# Mutating a nanobody against a dinitrogenase cofactor biosynthesis protein

The target is a dinitrogenase iron-molybdenum cofactor biosynthesis domain-containing protein from a Deltaproteobacteria bacterium.

Target sequence: MSKIAVPLFEDRVSPHFGTSRTMLLATVDHGAIQNEAIWEVGGNGPMEMARHLVSLGIQFLICGGIHRPYKDWLTRNGITVIENQKGKAKEVIRKWLQDRPSVVDPGPRNGKGEESGKRRKSIDEGRQKEIIR

Starting nanobody, numbered sequentially along the chain: QVQLAETGGGLVQPGGARTLSCAASESIRSLEGIGWYRQAPGKPRELVAEILPDGGRIYGDSLKGRFTISRDNAANTVNLQMNNLAPEDTALYYCNALKMSRGRLKDYWGQGTQVTVSS

Predicted starting complex, target first:
Amino acid sequence: MSKIAVPLFEDRVSPHFGTSRTMLLATVDHGAIQNEAIWEVGGNGPMEMARHLVSLGIQFLICGGIHRPYKDWLTRNGITVIENQKGKAKEVIRKWLQDRPSVVDPGPRNGKGEESGKRRKSIDEGRQKEIIR
Amino acid sequence: QVQLAETGGGLVQPGGARTLSCAASESIRSLEGIGWYRQAPGKPRELVAEILPDGGRIYGDSLKGRFTISRDNAANTVNLQMNNLAPEDTALYYCNALKMSRGRLKDYWGQGTQVTVSS
Repeated sequence: MSKIAVPLFEDRVSPHFGTSRTMLLATVDHGAIQNEAIWEVGGNGPMEMARHLVSLGIQFLICGGIHRPYKDWLTRNGITVIENQKGKAKEVIRKWLQDRPSVVDPGPRNGKGEESGKRRKSIDEGRQKEIIR
Repeated sequence: QVQLAETGGGLVQPGGARTLSCAASESIRSLEGIGWYRQAPGKPRELVAEILPDGGRIYGDSLKGRFTISRDNAANTVNLQMNNLAPEDTALYYCNALKMSRGRLKDYWGQGTQVTVSS
């Protein structure tokens, strides 16, 4: 089961991550949306929104435009950013689910480590500059 | 709808300690997260610490292990223990809660409590 966030403008993907006043939060399993909620992000700035996405356990952010520092920060904190999306939010989610490979449990797959992965050492490393000292 | 009341702010000497407390009007177990942010003059608001529903804790990057968040179920409060305070910790400290209701998630903020570390 995966947790997805989509910044909204009405029922569509917002043109910009940091300017939306609401987000769709969805859980997906077996290629379908299982649960959904609307997060009213109110007076949160973009960095507060990003930190809450981590706190909420979001795995995928599906968005329109996003400034590079926020994208980089989210990625470092384990959120996969799917940018430059447009259209009705639920339709974008369903198409994204249809277009990706079947999800397998990532835990024991090939013992970890690449890539990207990551991970800290507990996740096996993640890599990259941290690994090349 | 969720009301949050911060207490424990005030003037502190450098190197000192202080505990902030946030009392919530609803059970903190019903929240999607509750914690502390701070805002120093002229700076953006930043995360200090947060407790998740599963008991996990998240701390802001700038704290260097000096702060500890805990919850007191009997008092229905979330407490922030701050140790080895320095002038850069001077800020207005806010309690924040995330609550899910009828498929809507909302942030709630307290009014804040000022912590001032004299130089």

All structures and binding outcomes here are computed predictions rather than measurements.

## K99L + D107E

In the binder's CDR3, K99 has no steady target contact, while D107 hydrogen-bonds to target W39, N44 and H52. The K99L + D107E variant is predicted to lose affinity, so the starting design remains the running best. No reliable pose emerges. Glutamate may misplace the hydrogen-bonding carboxylate, although K99L could also contribute.

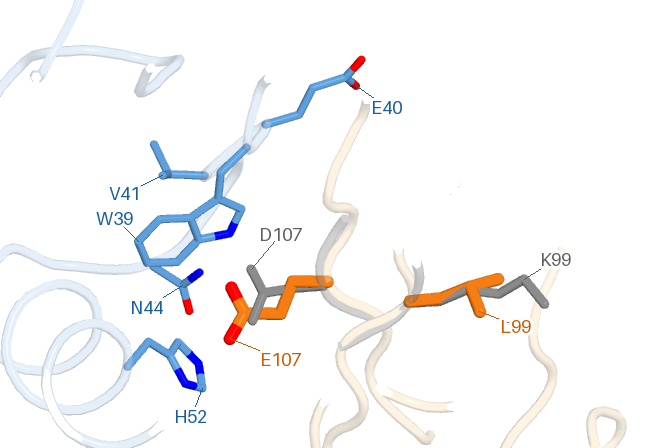
K99L + D107E laid onto the earlier pose, with old side chains gray, new ones orange, and target residues, including W39, N44 and H52, blue. Here and below, any dashes link polar atoms that lie close in one sampled model; the discussion ignores those that don't recur across predictions.

## E50F + G103L

Binder E50, in CDR2, hydrogen-bonds to target S55, and G103, in CDR3, pairs backbones with target I38. The predicted verdict is greatly reduced binding, and the variant is dropped. Its placement is uncertain, but phenylalanine cannot supply glutamate's hydrogen bond, and leucine may disfavor a backbone shape that glycine allows.

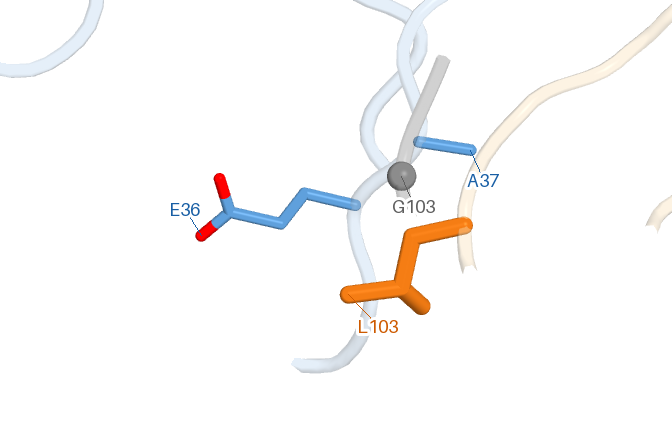
G103L beside target E36 and A37.

## E50L + L52I

Both CDR2 residues meet target S55, E50 by hydrogen bonding and L52 by packing. From what the model says, E50L + L52I likely diminishes binding sharply, so neither is kept. There is no dependable pose to inspect. This second loss on replacing E50 suggests that its polar group matters, though neither variant isolates it.

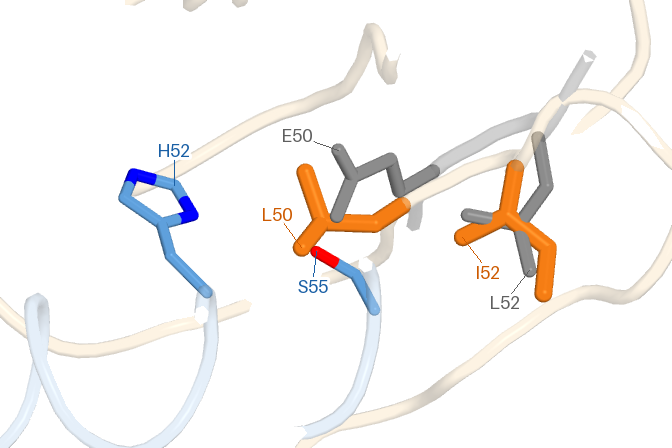
E50L + L52I near target H52 and S55.

## I58L + D107E

Binder I58, in CDR2, rests against target S55, while D107 bonds to target W39, N44 and H52. This variant is expected to lose much of its affinity and is set aside. Its contacts cannot be assigned reliably. D107E now appears in two losing variants, making it a suspect, although it is never tested alone.

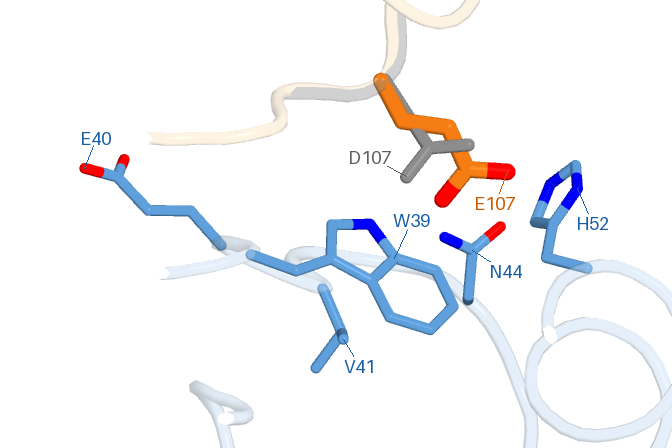
D107E laid onto the earlier pose, near target W39, N44 and H52.

## R104Y + L105V

In CDR3, R104 lies against target I38 and forms a salt bridge with target E40. Binder L105 pairs its backbone with those same residues and packs against target W39 and L56. The computed verdict is reduced binding, and the starting design stays. The pose is unresolved, but tyrosine lacks the charge for a salt bridge, and valine may not reach the hydrophobic patch.

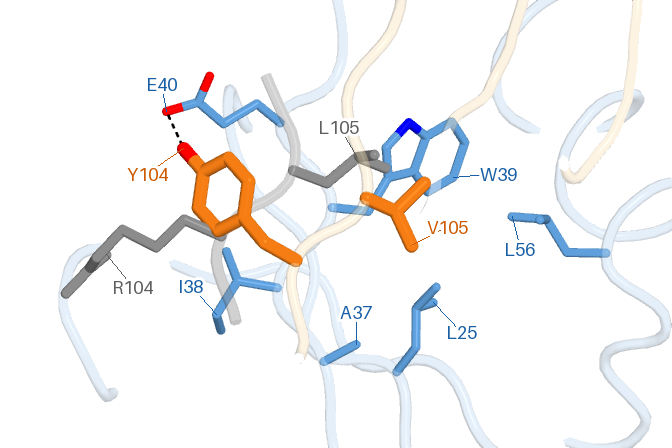
R104Y + L105V with target I38, W39, E40 and L56.

## G56R + I58F

In CDR2, G56 has no steady partner, and I58 contacts target S55. According to the model, G56R + I58F likely enhances binding greatly, and it becomes the running best. The binder shifts, with F58 against target S55 and R56 grazing target I132. An aromatic ring may offer a broader packing surface, but these modest contacts do not explain so large a gain or show which mutation supplies it.

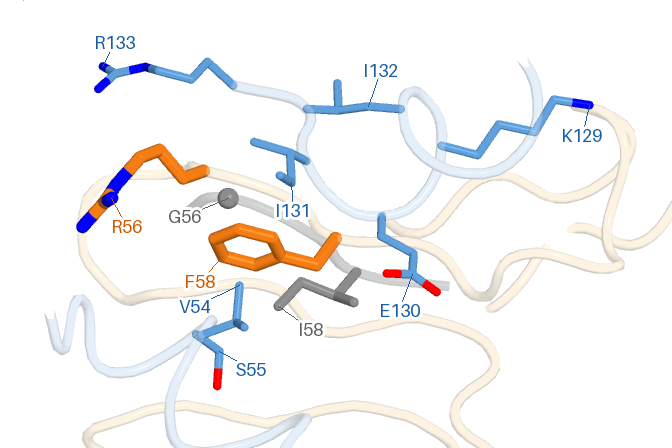
G56R + I58F with target V54, S55 and K129 through R133.

## F58W + D107Y

Binder F58 touches target S55, and D107 hydrogen-bonds to target W39, N44 and H52. The F58W + D107Y variant is predicted to gain affinity, and both mutations are carried forward.

In a shifted pose, W58 packs against target R51, W73 and K129 through I131. Binder Y107 retains hydrogen bonds to target W39 and H52 while packing against them and target V41, G42 and E48. Framework Y37 trades packing for hydrogen bonds to target E48 and R51. The larger rings plausibly bury more surface while preserving polar bonding, though their separate effects are unknown.

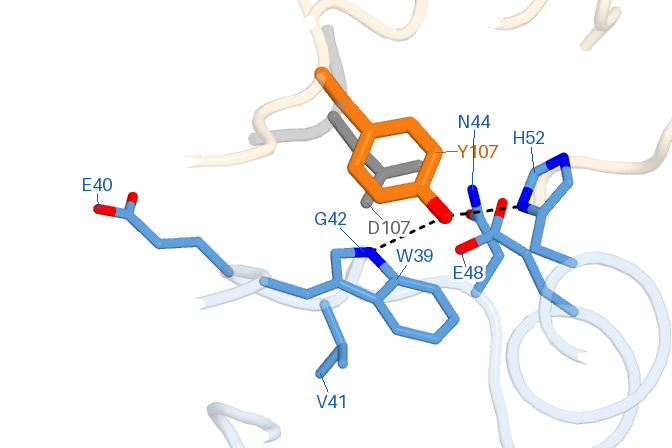
D107Y among target W39, V41, G42, E48 and H52.

## Y59V + M100Q

Binder Y59, in CDR2, only brushes target E130, whereas M100, in CDR3, packs against target A37. The modeled verdict is much weaker binding, and the running best stands. The pose moves, V59 has no steady contact, and Q100 scarcely reaches target A37. A polar amide probably suits alanine's methyl group less well than methionine does, though valine might also disturb CDR2.

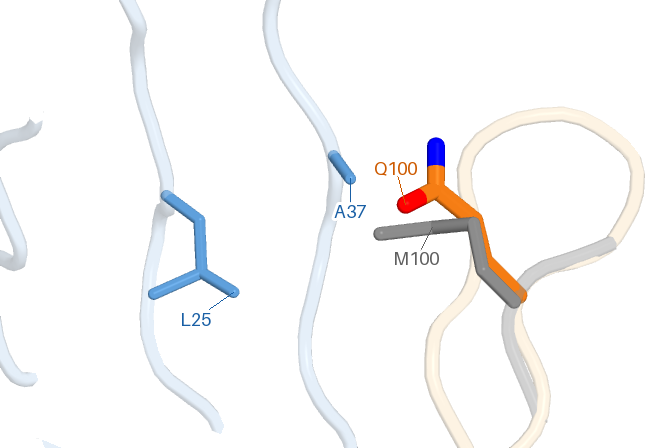
M100Q near target L25 and A37.

## R56N + Y59R

Binder R56 lightly touches target S55 and G126, as Y59 does target E130. From what the model says, R56N + Y59R likely has little effect on binding, and it is not adopted. After a shift in pose, N56 grazes target K118 and R119, and R59 finds no steady partner. Both positions appear peripheral to the interface.

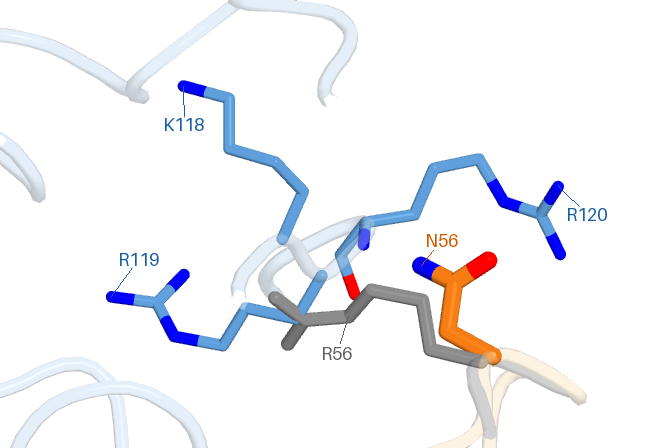
R56N near target K118, R119 and R120, with the old binder laid onto the new pose.

## G55S + W58M

In CDR2, G55 makes no steady contact, while W58 lies against target R51, W73 and K129 through I131. This variant is expected to lose affinity and is not kept. Binder S55 gains no partner, M58 retains only target R51, and the salt bridge from binder E50 to that arginine disappears. Losing the broad indole surface is the likeliest cause, though G55S could affect the loop.

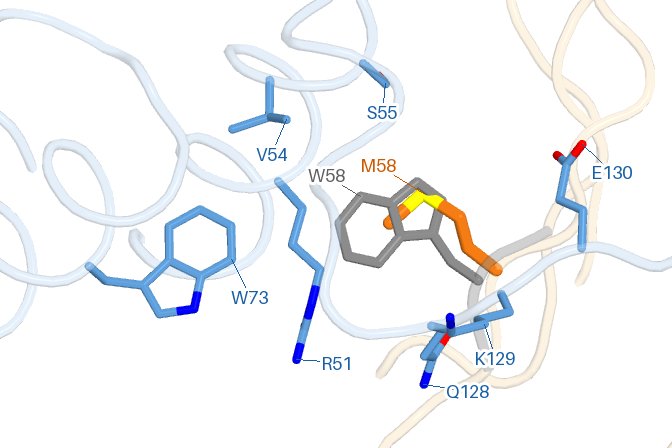
W58M with target R51, W73, K129 and E130.

## L52H + Y59F

Binder L52 sits against target S55, and Y59 makes glancing contact with target E130. The predicted verdict is improved binding, making this the running best. Binder H52 keeps the packing and adds a hydrogen bond to target S55, while F59 has no steady contact. Binder W58 also gains a hydrogen bond to that serine and packing against target V54. Better pairing with the serine plausibly explains the gain, although L52H is not isolated.

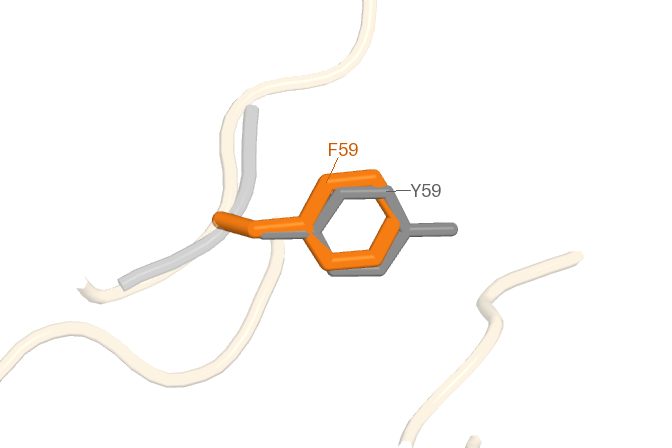
Y59F, with the old binder laid onto the new pose and no target residue close enough to draw.

## H52K + R56I

Binder H52 packs against and hydrogen-bonds to target S55, while R56 skims target V54, S55, Q128 and I131. The model indicates that H52K + R56I likely diminishes binding greatly, so the pair is discarded. In the altered pose, K52 hardly meets target S55, I56 has no steady contact, and binder E50 loses target H52. Flexible lysine probably cannot reproduce the imidazole's compact bonding geometry, though R56I may share responsibility.

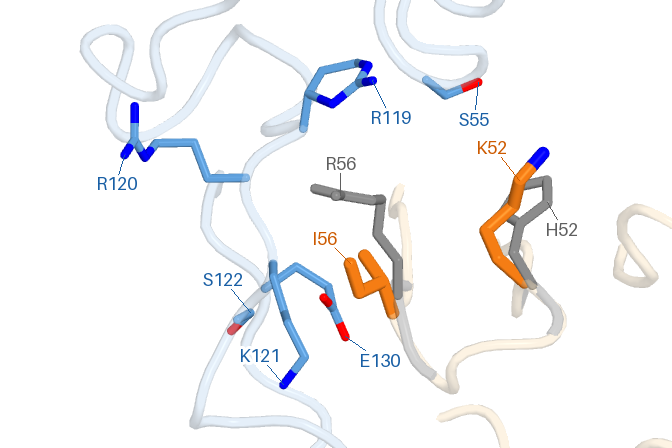
H52K + R56I near target S55, R119 through S122 and E130, with the old binder laid onto the new pose.

## E32W + D54A

Binder E32, in CDR1, rests on target L56, and D54, in CDR2, has no steady partner. The E32W + D54A variant is predicted to suffer a large loss of affinity and is dropped. The pose shifts, with W32 against target H52, S55 and L56 and A54 still out of contact. The added packing does not explain the loss, and shows that more contact need not mean a better design.

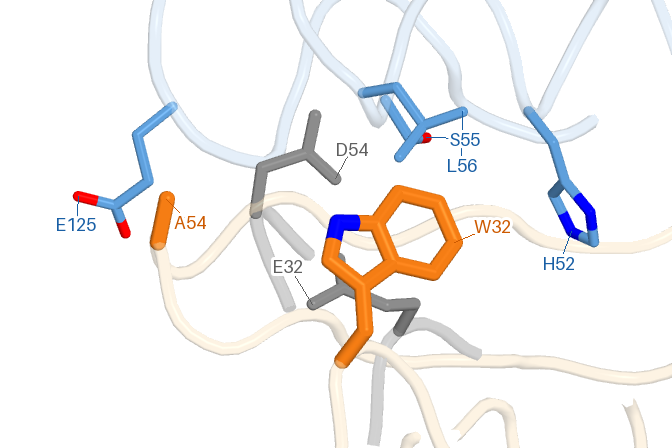
E32W + D54A with target H52, S55, L56 and E125.

## G103S + L105D

Binder G103 pairs backbones with target I38. Binder L105 does so with target I38 and E40, and its side chain meets target W39 and L56. The computed verdict is sharply reduced binding, leaving the running best unchanged. No trustworthy pose results. Burying aspartate's charge on a hydrophobic patch would probably be costly, and serine may strain the loop.

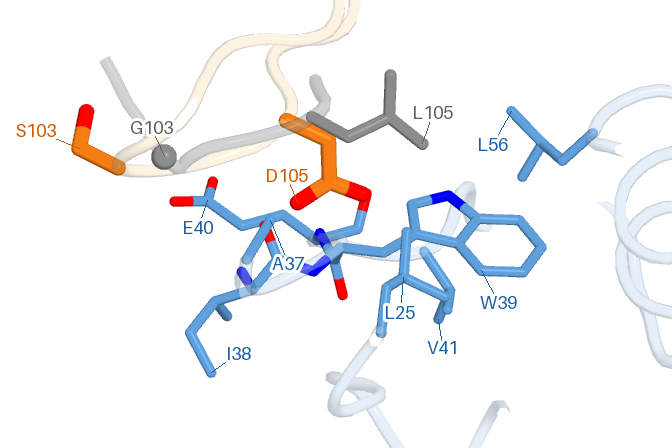
G103S + L105D laid onto the earlier pose, near target I38, W39, E40 and L56.

## K106L + Y107D

In CDR3, K106 contacts target E40, and Y107 lies among target W39, V41, G42, E48 and H52. From what the model says, K106L + Y107D likely diminishes binding greatly, and it is not retained. The pose shifts, but L106 still meets target E40. Binder D107 recovers its original hydrogen bonds without the ring's packing, which suggests that tyrosine's bulk matters, though losing lysine's charge may also count.

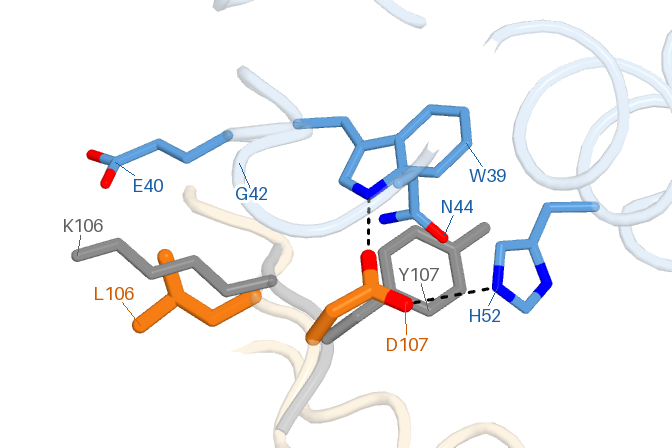
K106L + Y107D near target W39, E40, N44 and H52, with the old binder laid onto the new pose.

## L52H + G56R + I58W + Y59F + D107Y

The best design overall carries these mutations and is predicted to bind far better than the start, with a confidently modeled interface.

Final sequence: QVQLAETGGGLVQPGGARTLSCAASESIRSLEGIGWYRQAPGKPRELVAEIHPDGRRWFGDSLKGRFTISRDNAANTVNLQMNNLAPEDTALYYCNALKMSRGRLKYYWGQGTQVTVSS

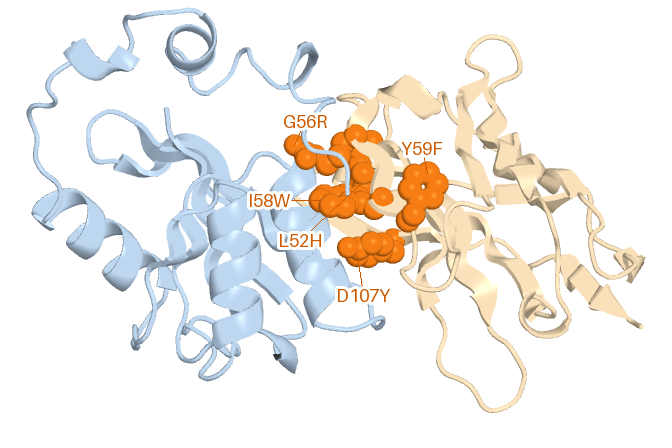
The final complex, with the target pale blue, the binder pale orange, and side chains that differ from the start as orange spheres.

The predictions favor a CDR3 that pairs backbones with the target strand at I38 and E40, through binder G103 and L105. Around this pairing, they favor hydrophobic side chains at binder 100 and 105, a positive charge at 104 facing target E40, and tyrosine at 107 to pack against and hydrogen-bond to target W39 and H52.

Along the target helix bearing R51, H52 and S55, they favor glutamate at binder 50, histidine at 52 and a large aromatic at 58. Binder 56 and 59 appear more tolerant. Because mutations come in pairs, these preferences remain inferences. The predictions disfavor variants with acidic residues at binder 105 or 107, nonpolar replacements at 50, lysine at 52, glutamine at 100 or tryptophan at 32.